The starting binder was a nanobody of 118 residues, and the target was an HTH arsR-type domain-containing protein from the TACK group of archaea. Proteins of the ArsR family are best known as DNA-binding transcription regulators. How each sequence change affected the complex was inferred from a structure prediction model's own confidence in the interface; the structures are computed too, and nothing here was measured.

Target sequence: MDEARRMLKVYRAIDNDHRLNILAVLSNEPGISFNDLAKRIGINRGLLAYHLGVLKRVRLVRCEYERRSKKFTRYWLTEEGMEIVRKFKLNENDEATSIKV
Starting nanobody, numbered sequentially along the chain: EVQLVESGGGLVQPGGSLRLSCAASGYTSSIFITGWYRQAPGKGREFVAAIYESGGTGYADSVKGRFTISRDNSKNTVYLQMNSLRAEDTAVYYCAAAPRTGYGWDYWGQGTQVTVSS

Structure prediction before any mutation:
């Protein structure tokens, strides 16, 4: 029961073209900075922060915290995030399954 | 339960090359991401490069095109090939690993010194 509710939350969190594209980019480029990710996705920083918040709440994405750093700046997938990318083939240029932005 | 040991640092002239190695031991199957950080005197620790266990690679802008991260799974070793070295690459280079179930970069090596000087 609780696992099914979690998976529903995950699927709702990825039901957005920007969030799918974020997952694809992070699967290919671990450690990309916030600013570079915004440029790569093609959205403003406020909208990127919102989408990253959604993905972090369902534990598909994480950021680095450095000691003595006030703010994290680097992003990558969790293992669950990578499993989503593989399941939906988000990082492949297969025309049948590709999502382009 | 994971130990990381860096090697391959040293003194090199500008324009030269070095290859750093990060050998992992212990419960190495738990590692999801391996990466390199560096720290120059009086500065904070800076991200250099990372590689997923599945092979995807990422780089800081300052090293793109000059540094290459790779892995040899048969040796539980991650490499950082550093080409076209510059004085500003002088730092202690640290290997780090993030496990599948951990809180981030949970494992760190002791560092290896890279000095680029004429």
């Amino acid at each position: 029961m609780d696992e099914a509710r979690r998976m529903l939350k995950v699927y709702r969190a990825i039901d957005n073209d920007h969030r799918l594209n974020i997952l694809a980019v992070l699967s290919n480029e671990p450690g990309i900075s916030f600013n570079d990710l915004a440029k790569r996705i093609g959205i403003n920083r406020g909208l990127l922060a919102y989408h990253l918040g959604v993905l972090k709440r369902v534990r598909l994405v994480r950021c680095e915290y450095e000691r003595r750093s006030k703010k994290f700046t680097r992003y990558w997938l969790t293992e669950e995030g990578m499993e989503i990318v593989r399941k939906f083939k988000l990082n492949e240029n297969d025309e049948a399954t590709s999502i382009k932005v | 339960e994971v130990q990381l040991v860096e090697s391959g640092g040293g003194l090199v002239q500008p324009g030269g090359s070095l290859r750093l190695s990060c050998a992992a031991s212990g419960y190495t199957s738990s590692i999801f991401i391996t990466g390199w950080y560096r720290q120059a005197p009086g500065k904070g620790r800076e991200f250099v490069a990372a590689i997923y266990e599945s092979g995807g690679t990422g780089y800081a802008d300052s090293v793109k095109g000059r540094f290459t991260i790779s892995r040899d799974n048969s040796k539980n070793t991650v490499y950082l090939q550093m080409n076209s070295l510059r004085a500003e690459d002088t730092a202690v280079y640290y290997c780090a690993a993030a496990p599948r179930t951990g809180y981030g970069w949970d494992y760190w090596g002791q560092g290896t010194q890279v000095t680029v000087s004429s």

In the starting model, the nanobody sat on a surface made of a helix start and loop (target L26 to G31), two strand stretches (R62 to E64 and R74 to L77) and a second helix (around E79, M82 and R86). Binder Y52, in CDR2, was at the center: its side chain hydrogen-bonded to the backbone of target L26 and L77 and packed against L26, S27, P30, W76 and M82. In CDR1, F32 lay against target T78, E79 and M82, and I33 against W76. A50 in CDR2 touched P30. In CDR3, R100 formed a salt bridge with target E79, while W105 packed on W76 and hydrogen-bonded to E64. Framework residues Y37 and F47 added contacts to E64, and to G31 and R74.

The first round combined I33Y+G58P, in CDR1 and CDR2. When the pair was introduced, the complex with the target was predicted to be far weaker, so the starting design stayed the running best. I33 had packed on target W76, and G58 had only grazed E29 and P30. The model could not place the variant reliably, so there are no new contacts to read. Tyrosine is larger and more polar than isoleucine, and proline stiffens a backbone that glycine leaves flexible; either may have contributed.

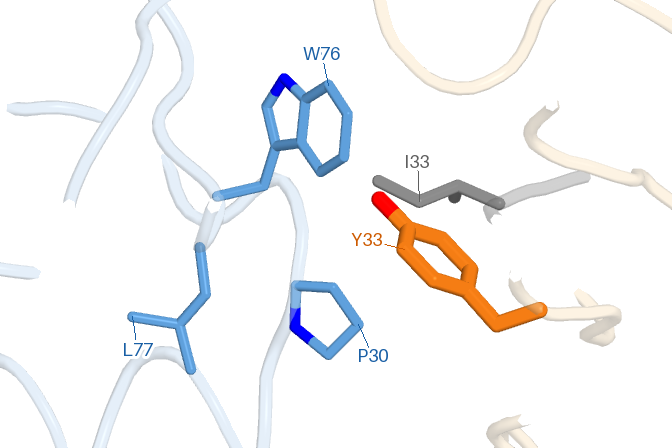
Close-up of I33Y with target P30, W76 and L77; the old side chain is gray, the new one orange and the target's residues blue. Here and below, any dashes link polar atoms that lie close in one sampled model; the discussion ignores those that don't recur across predictions.

The next round took F32L+Y52I, in CDR1 and CDR2. It seemed from the prediction that this pair, when placed in the running best, was highly unfavorable to binding, and it was dropped. F32 had covered target T78, E79 and M82, and Y52 had supplied the central packing and two hydrogen bonds to the target's backbone. No dependable pose came back. Isoleucine has no hydroxyl, so it could not have made Y52's hydrogen bonds, a likely part of the loss, though the round does not separate the two substitutions.

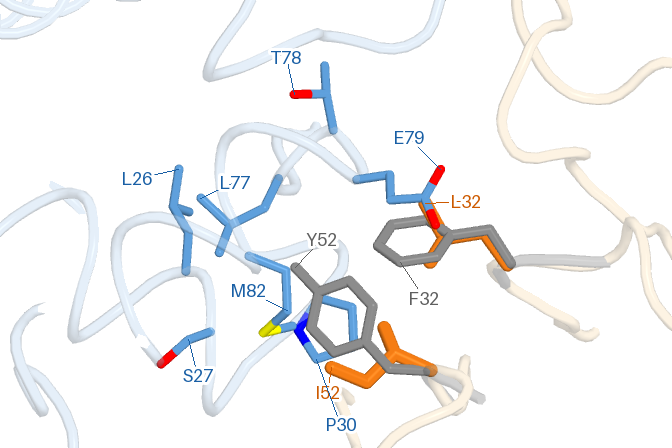
Close-up of F32L and Y52I, laid onto the earlier design's pose, with target L26, S27, P30, L77, T78, E79 and M82.

Y103D+G104L followed, two neighbors in CDR3. The predicted grip of this variant on the target tightened, and it became the running best. Both original residues had merely brushed target R62. D103 still did no more than that, but L104 now packed on W76. Binder F47 also reached W76, and the backbone of G102 hydrogen-bonded to R62, while Y52 lost its packing on W76. A plausible reason is that leucine offered the tryptophan a greasy surface that glycine lacks. The negative charge of D103 may suit nearby R62, but the pair was not split.

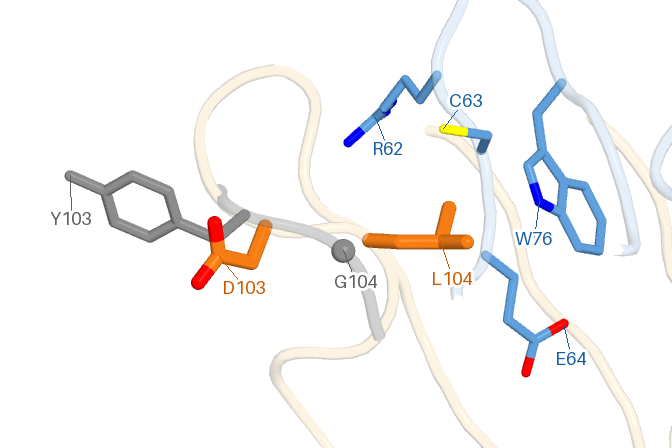
Close-up of Y103D and G104L with target R62, C63, E64 and W76.

A50V, in CDR2, came next as a single substitution. When it was applied, contact with the target was expected to weaken, and the running best was kept. A50 had packed on target P30 and W76; V50 held on to P30 only. W105 regained a hydrogen bond to E64, but Y37 lost its packing on E64 and F47 its packing on W76. Valine is bulkier than alanine, and the extra size probably disturbed a close fit.

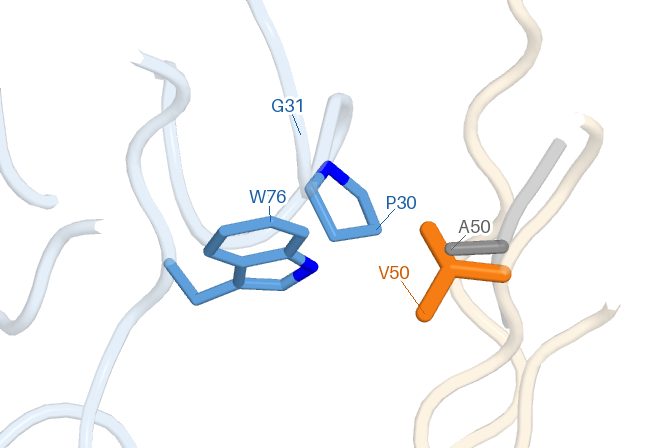
Close-up of A50V with target P30, G31 and W76.

The same position was then tried with A50I. When introduced into this binder, the substitution was predicted to impair binding to the target severely, and it was not carried forward. The alanine's packing on target P30 and W76 had no reliable counterpart, since the model gave no pose to trust. Isoleucine is larger again than valine, so the result is consistent with a space that has little room for a branched side chain.

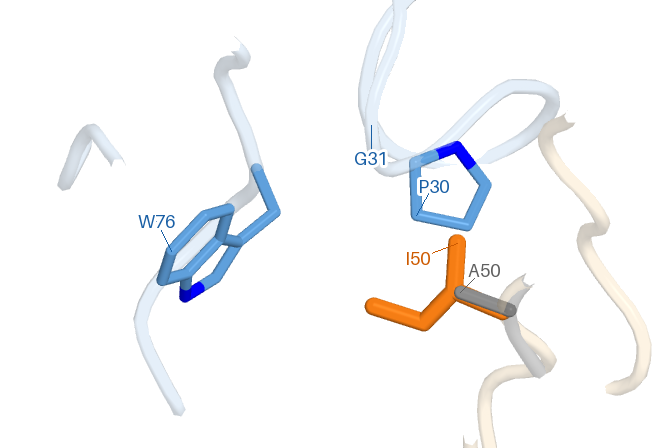
Close-up of A50I with target P30, G31 and W76.

S54G+G56Y changed two CDR2 positions at the edge of the interface. Once they were introduced, the binder was predicted to become neither tighter nor weaker, and the running best stayed in place. S54 had grazed target M82 and R86, and G54 made no lasting contact. G56 had lightly touched S27, N28 and P30, whereas Y56 packed on N28. The lost and gained contacts were both small, which may be why little changed.

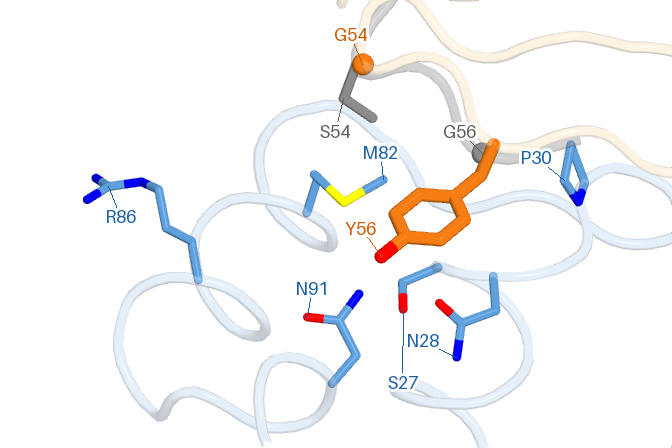
Close-up of S54G and G56Y with target S27, N28, P30, M82, R86 and N91.

The following round joined F32K+I51L+Y52F, across CDR1 and CDR2. When the three were introduced, the complex with the target was predicted to be far weaker, and they were discarded. F32 had packed on target T78, E79 and M82, I51 had skimmed P30, and Y52 had held the backbone of L26 and L77. The variant had no trustworthy placement. Phenylalanine keeps tyrosine's ring but not its hydroxyl, and lysine puts a charge where a greasy ring had been; both are reasonable suspects, and neither was isolated.

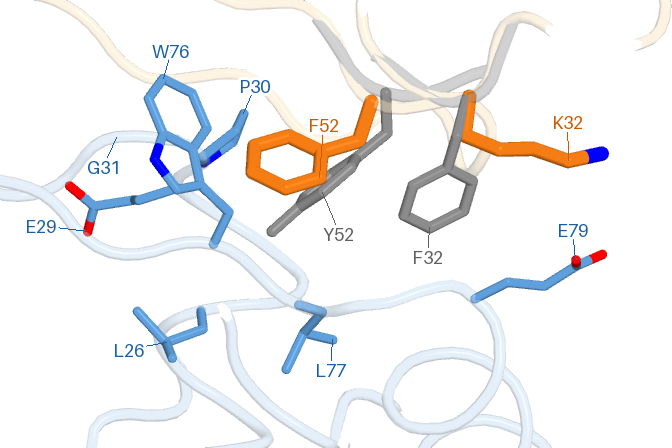
Close-up of F32K and Y52F, laid onto the earlier design's pose, with target L26, E29, P30, G31, W76, L77 and E79.

Y52A+G58L again changed CDR2. It seemed, going by the model, that this pair was strongly unfavorable to binding when placed in the running best, which was left as it was. Y52 had bonded to the backbone of target L26 and L77 and packed on L26, S27, P30 and M82, while G58 had just met P30. Once more the pose was unreliable. Alanine can replace neither the ring nor the hydroxyl of tyrosine, which probably mattered, although G58L could have done harm as well.

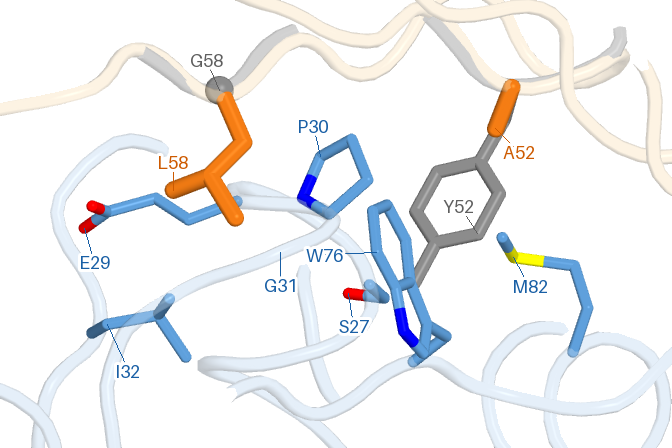
Close-up of Y52A and G58L, laid onto the earlier design's pose, with target S27, E29, P30, G31, I32, W76 and M82.

F32M was tested alone in CDR1. The predicted grip of the variant on the target tightened, and it was carried forward as the running best. F32 had packed on target T78, E79 and M82. M32 kept all three and added L77, although the backbone hydrogen bond from G102 to R62 disappeared. Methionine is greasy and flexible, which may have let it cover this mixed patch more fully than the rigid ring.

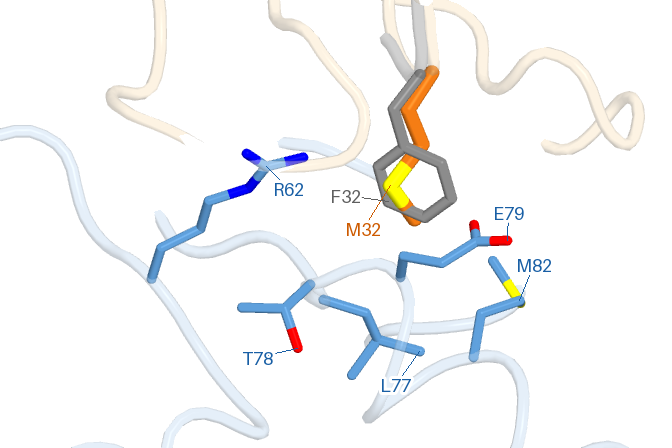
Close-up of F32M with target R62, L77, T78, E79 and M82.

A98I, at the start of CDR3, was the next single substitution. When it was applied, contact with the target was expected to weaken, so A98 was retained. The alanine had only skimmed target R62; I98 skimmed both R62 and W76. Binder R45 gained a salt bridge with E64, but L104 lost its packing on W76. The larger side chain may have crowded L104 away from the tryptophan.

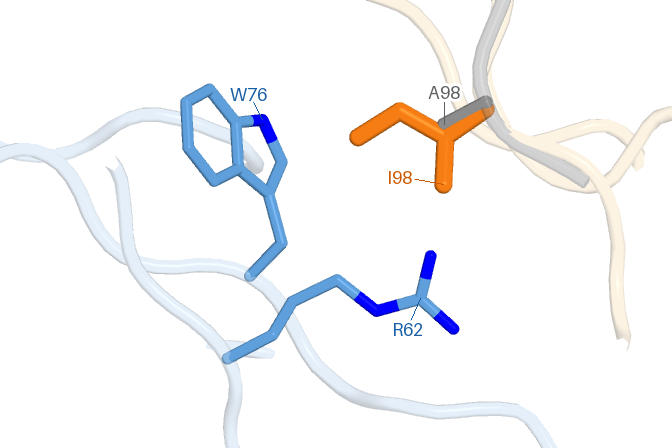
Close-up of A98I with target R62 and W76.

G56I+P99E paired a CDR2 position with one in CDR3. When introduced into this binder, they were predicted to impair binding to the target greatly, and the running best did not change. I56 packed on target N28, which G56 had only lightly touched, and E99 preserved the backbone hydrogen bond that P99 had made to R62. M32 lost L77, however, and A50 lost P30. These modest losses do not fully explain so large a drop. One possibility is that the greasy isoleucine was poorly matched to polar N28.

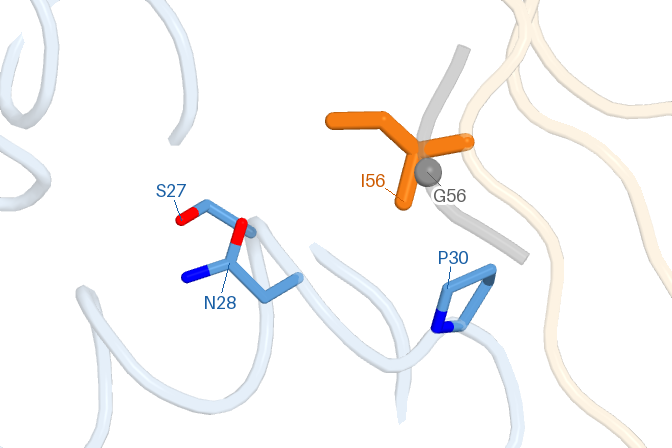
Close-up of G56I with target S27, N28 and P30.

A98I returned in T57A+A98I, now with a CDR2 change. Once the pair was introduced, the binder was predicted to become weaker, and neither substitution was kept. A57 brushed target N28, E29 and P30 just as T57 had. I98 packed on W76, Y52 gained packing on L77 and the backbone of G102 bonded to R62, yet M32 lost M82. The contacts do not account for the result, since more were gained than lost.

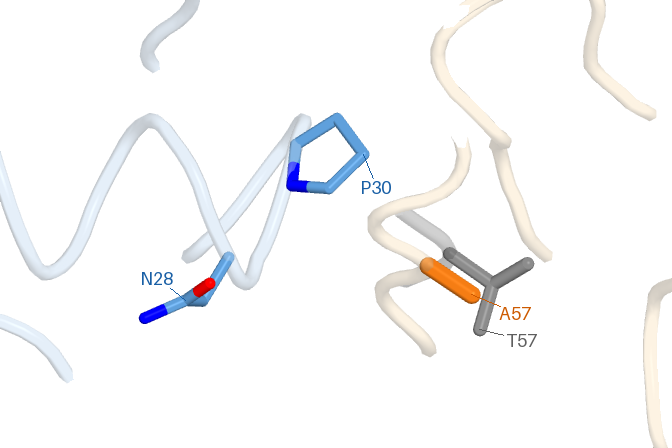
Close-up of T57A with target N28 and P30.

A third CDR3 change was then added to that pair, giving T57A+A98I+P99L. When the three were introduced, the complex with the target was predicted to be no different, and the running best stood. L99 made the same backbone hydrogen bond to target R62 as P99, and the backbone of G102 made another. I98 now packed on R62, and A57 kept its light touches. Since T57A+A98I alone had scored as weaker, P99L seems to have offset that loss in this setting, for reasons the contacts do not settle.

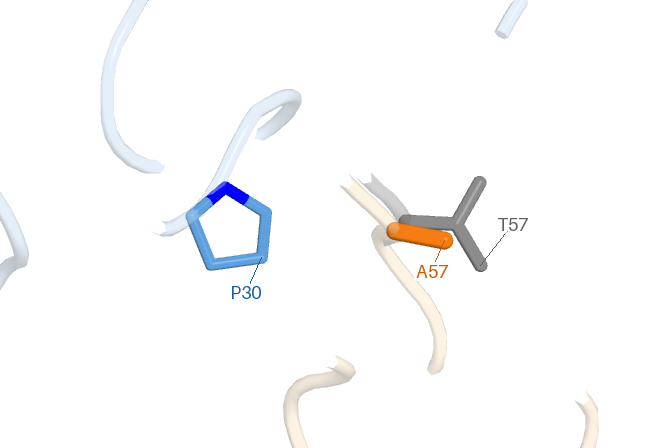
Close-up of T57A with target P30.

P99I+R100F+G102T altered three CDR3 positions. It seemed from the modelling that this set was very unfavorable to binding when placed in the running best, and it was dropped. P99's backbone hydrogen bond to target R62 went, as did R100's salt bridge with E79. F100 packed on T78, E79 and M82, and M32 lost L77, T78 and E79. T102 still only brushed R62, while the backbone of D103 bonded to it. Phenylalanine has no charge to pair with E79, a probable contributor among the three.

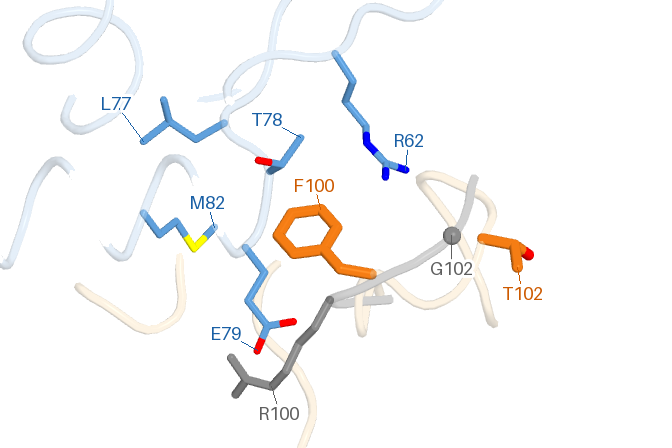
Close-up of R100F and G102T with target R62, L77, T78, E79 and M82.

A50G+I51Y went back to the middle of CDR2. The predicted grip of this variant on the target loosened badly, and the running best was retained. A50 had packed on target P30, but G50 only grazed it, as did Y51 in place of I51. F47 gained G31 and Y52 gained W76, while M32 lost L77. Glycine has no side chain to pack, and tyrosine is much bulkier than isoleucine, so either could have hurt.

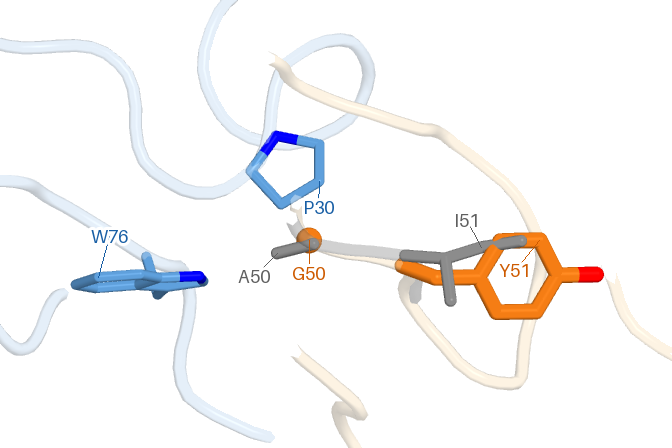
Close-up of A50G and I51Y with target P30 and W76.

E53D+G56A+T57A changed three CDR2 positions. When they were applied, contact with the target was expected to strengthen, and the triple became the running best. E53 had made no steady contact; D53 came just within reach of target R86. G56 had only touched N28 and P30, whereas A56 packed on N28. A57 kept T57's light contacts with N28, E29 and P30. G102's backbone hydrogen bond to R62 returned, and L104 also packed on C63. A small methyl group at position 56 may have filled a gap without crowding, but the three were never separated.

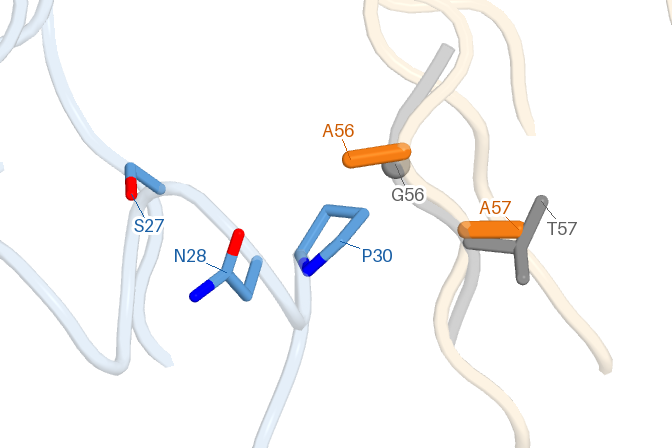
Close-up of G56A and T57A with target S27, N28 and P30.

P99I+G102D took up CDR3 once more. When introduced into this binder, the pair was predicted to impair binding to the target severely, and it was rejected. P99's backbone hydrogen bond to target R62 vanished. D102 kept G102's backbone bond to R62, packed on T78 and bonded through its side chain to the backbone of E79, where T101 also gained bonds to the backbone of L77 and E79. M32, though, lost T78, E79 and M82. D102 also sat close to the like-charged side chain of E79, and that repulsion may be part of the cost.

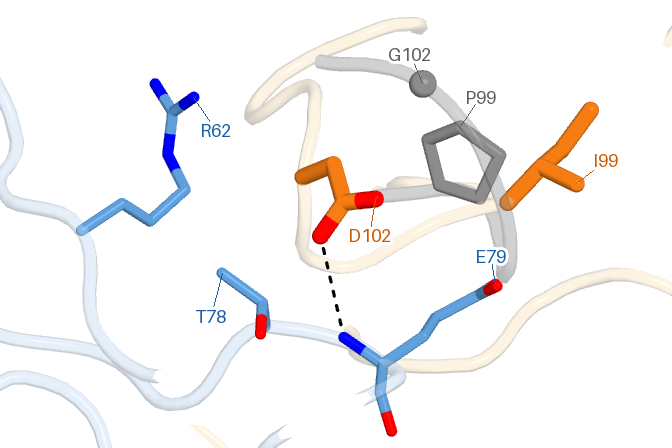
Close-up of P99I and G102D, with the old binder laid onto the new pose, and target R62, T78 and E79.

The overall best was therefore the design carrying F32M, E53D, G56A, T57A, Y103D and G104L, predicted to bind far better than the start.

Final nanobody: EVQLVESGGGLVQPGGSLRLSCAASGYTSSIMITGWYRQAPGKGREFVAAIYDSGAAGYADSVKGRFTISRDNSKNTVYLQMNSLRAEDTAVYYCAAAPRTGDLWDYWGQGTQVTVSS

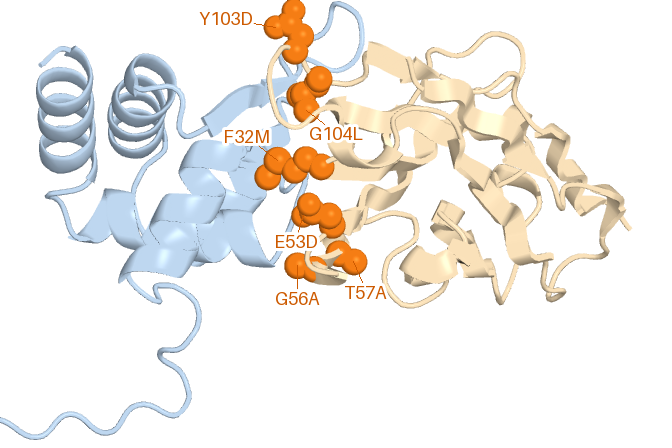
The whole final complex, with the target pale blue, the binder pale orange and the side chains that differ from the start shown as orange spheres.

For this target, the predictions favor a binder with a tyrosine at the center, greasy side chains around W76 and a positive charge facing E79. Y52 reached the backbone of target L26 and L77 as well as the surrounding side chains, and every round that replaced it fared far worse, though always alongside another change. Position 32 favored a flexible, greasy methionine over phenylalanine; leucine and lysine appeared only in failed combinations. Position 50 favored alanine: valine was worse and isoleucine far worse on their own, and glycine failed together with I51Y.

Around W76, the predictions favor keeping I33 and W105 and having a leucine at 104, with the caveat that G104L arrived together with Y103D. R100 is best kept for its salt bridge with E79, and a negative charge at 102, near that same glutamate, looks risky. The backbone at P99 bonded to R62; isoleucine there lost that bond in both of its rounds, while leucine kept it. A98 is better left small, since isoleucine was worse alone and at best neutral in combination.

At the rim of CDR2, alanine at 56 came with a gain, tyrosine with no change and isoleucine with a large loss, always in company, so a small residue is the cautious choice. T57A appeared in weaker, unchanged and tighter variants, so it says little by itself. G58 is best left alone, as proline and leucine both featured in heavy losses, though never singly.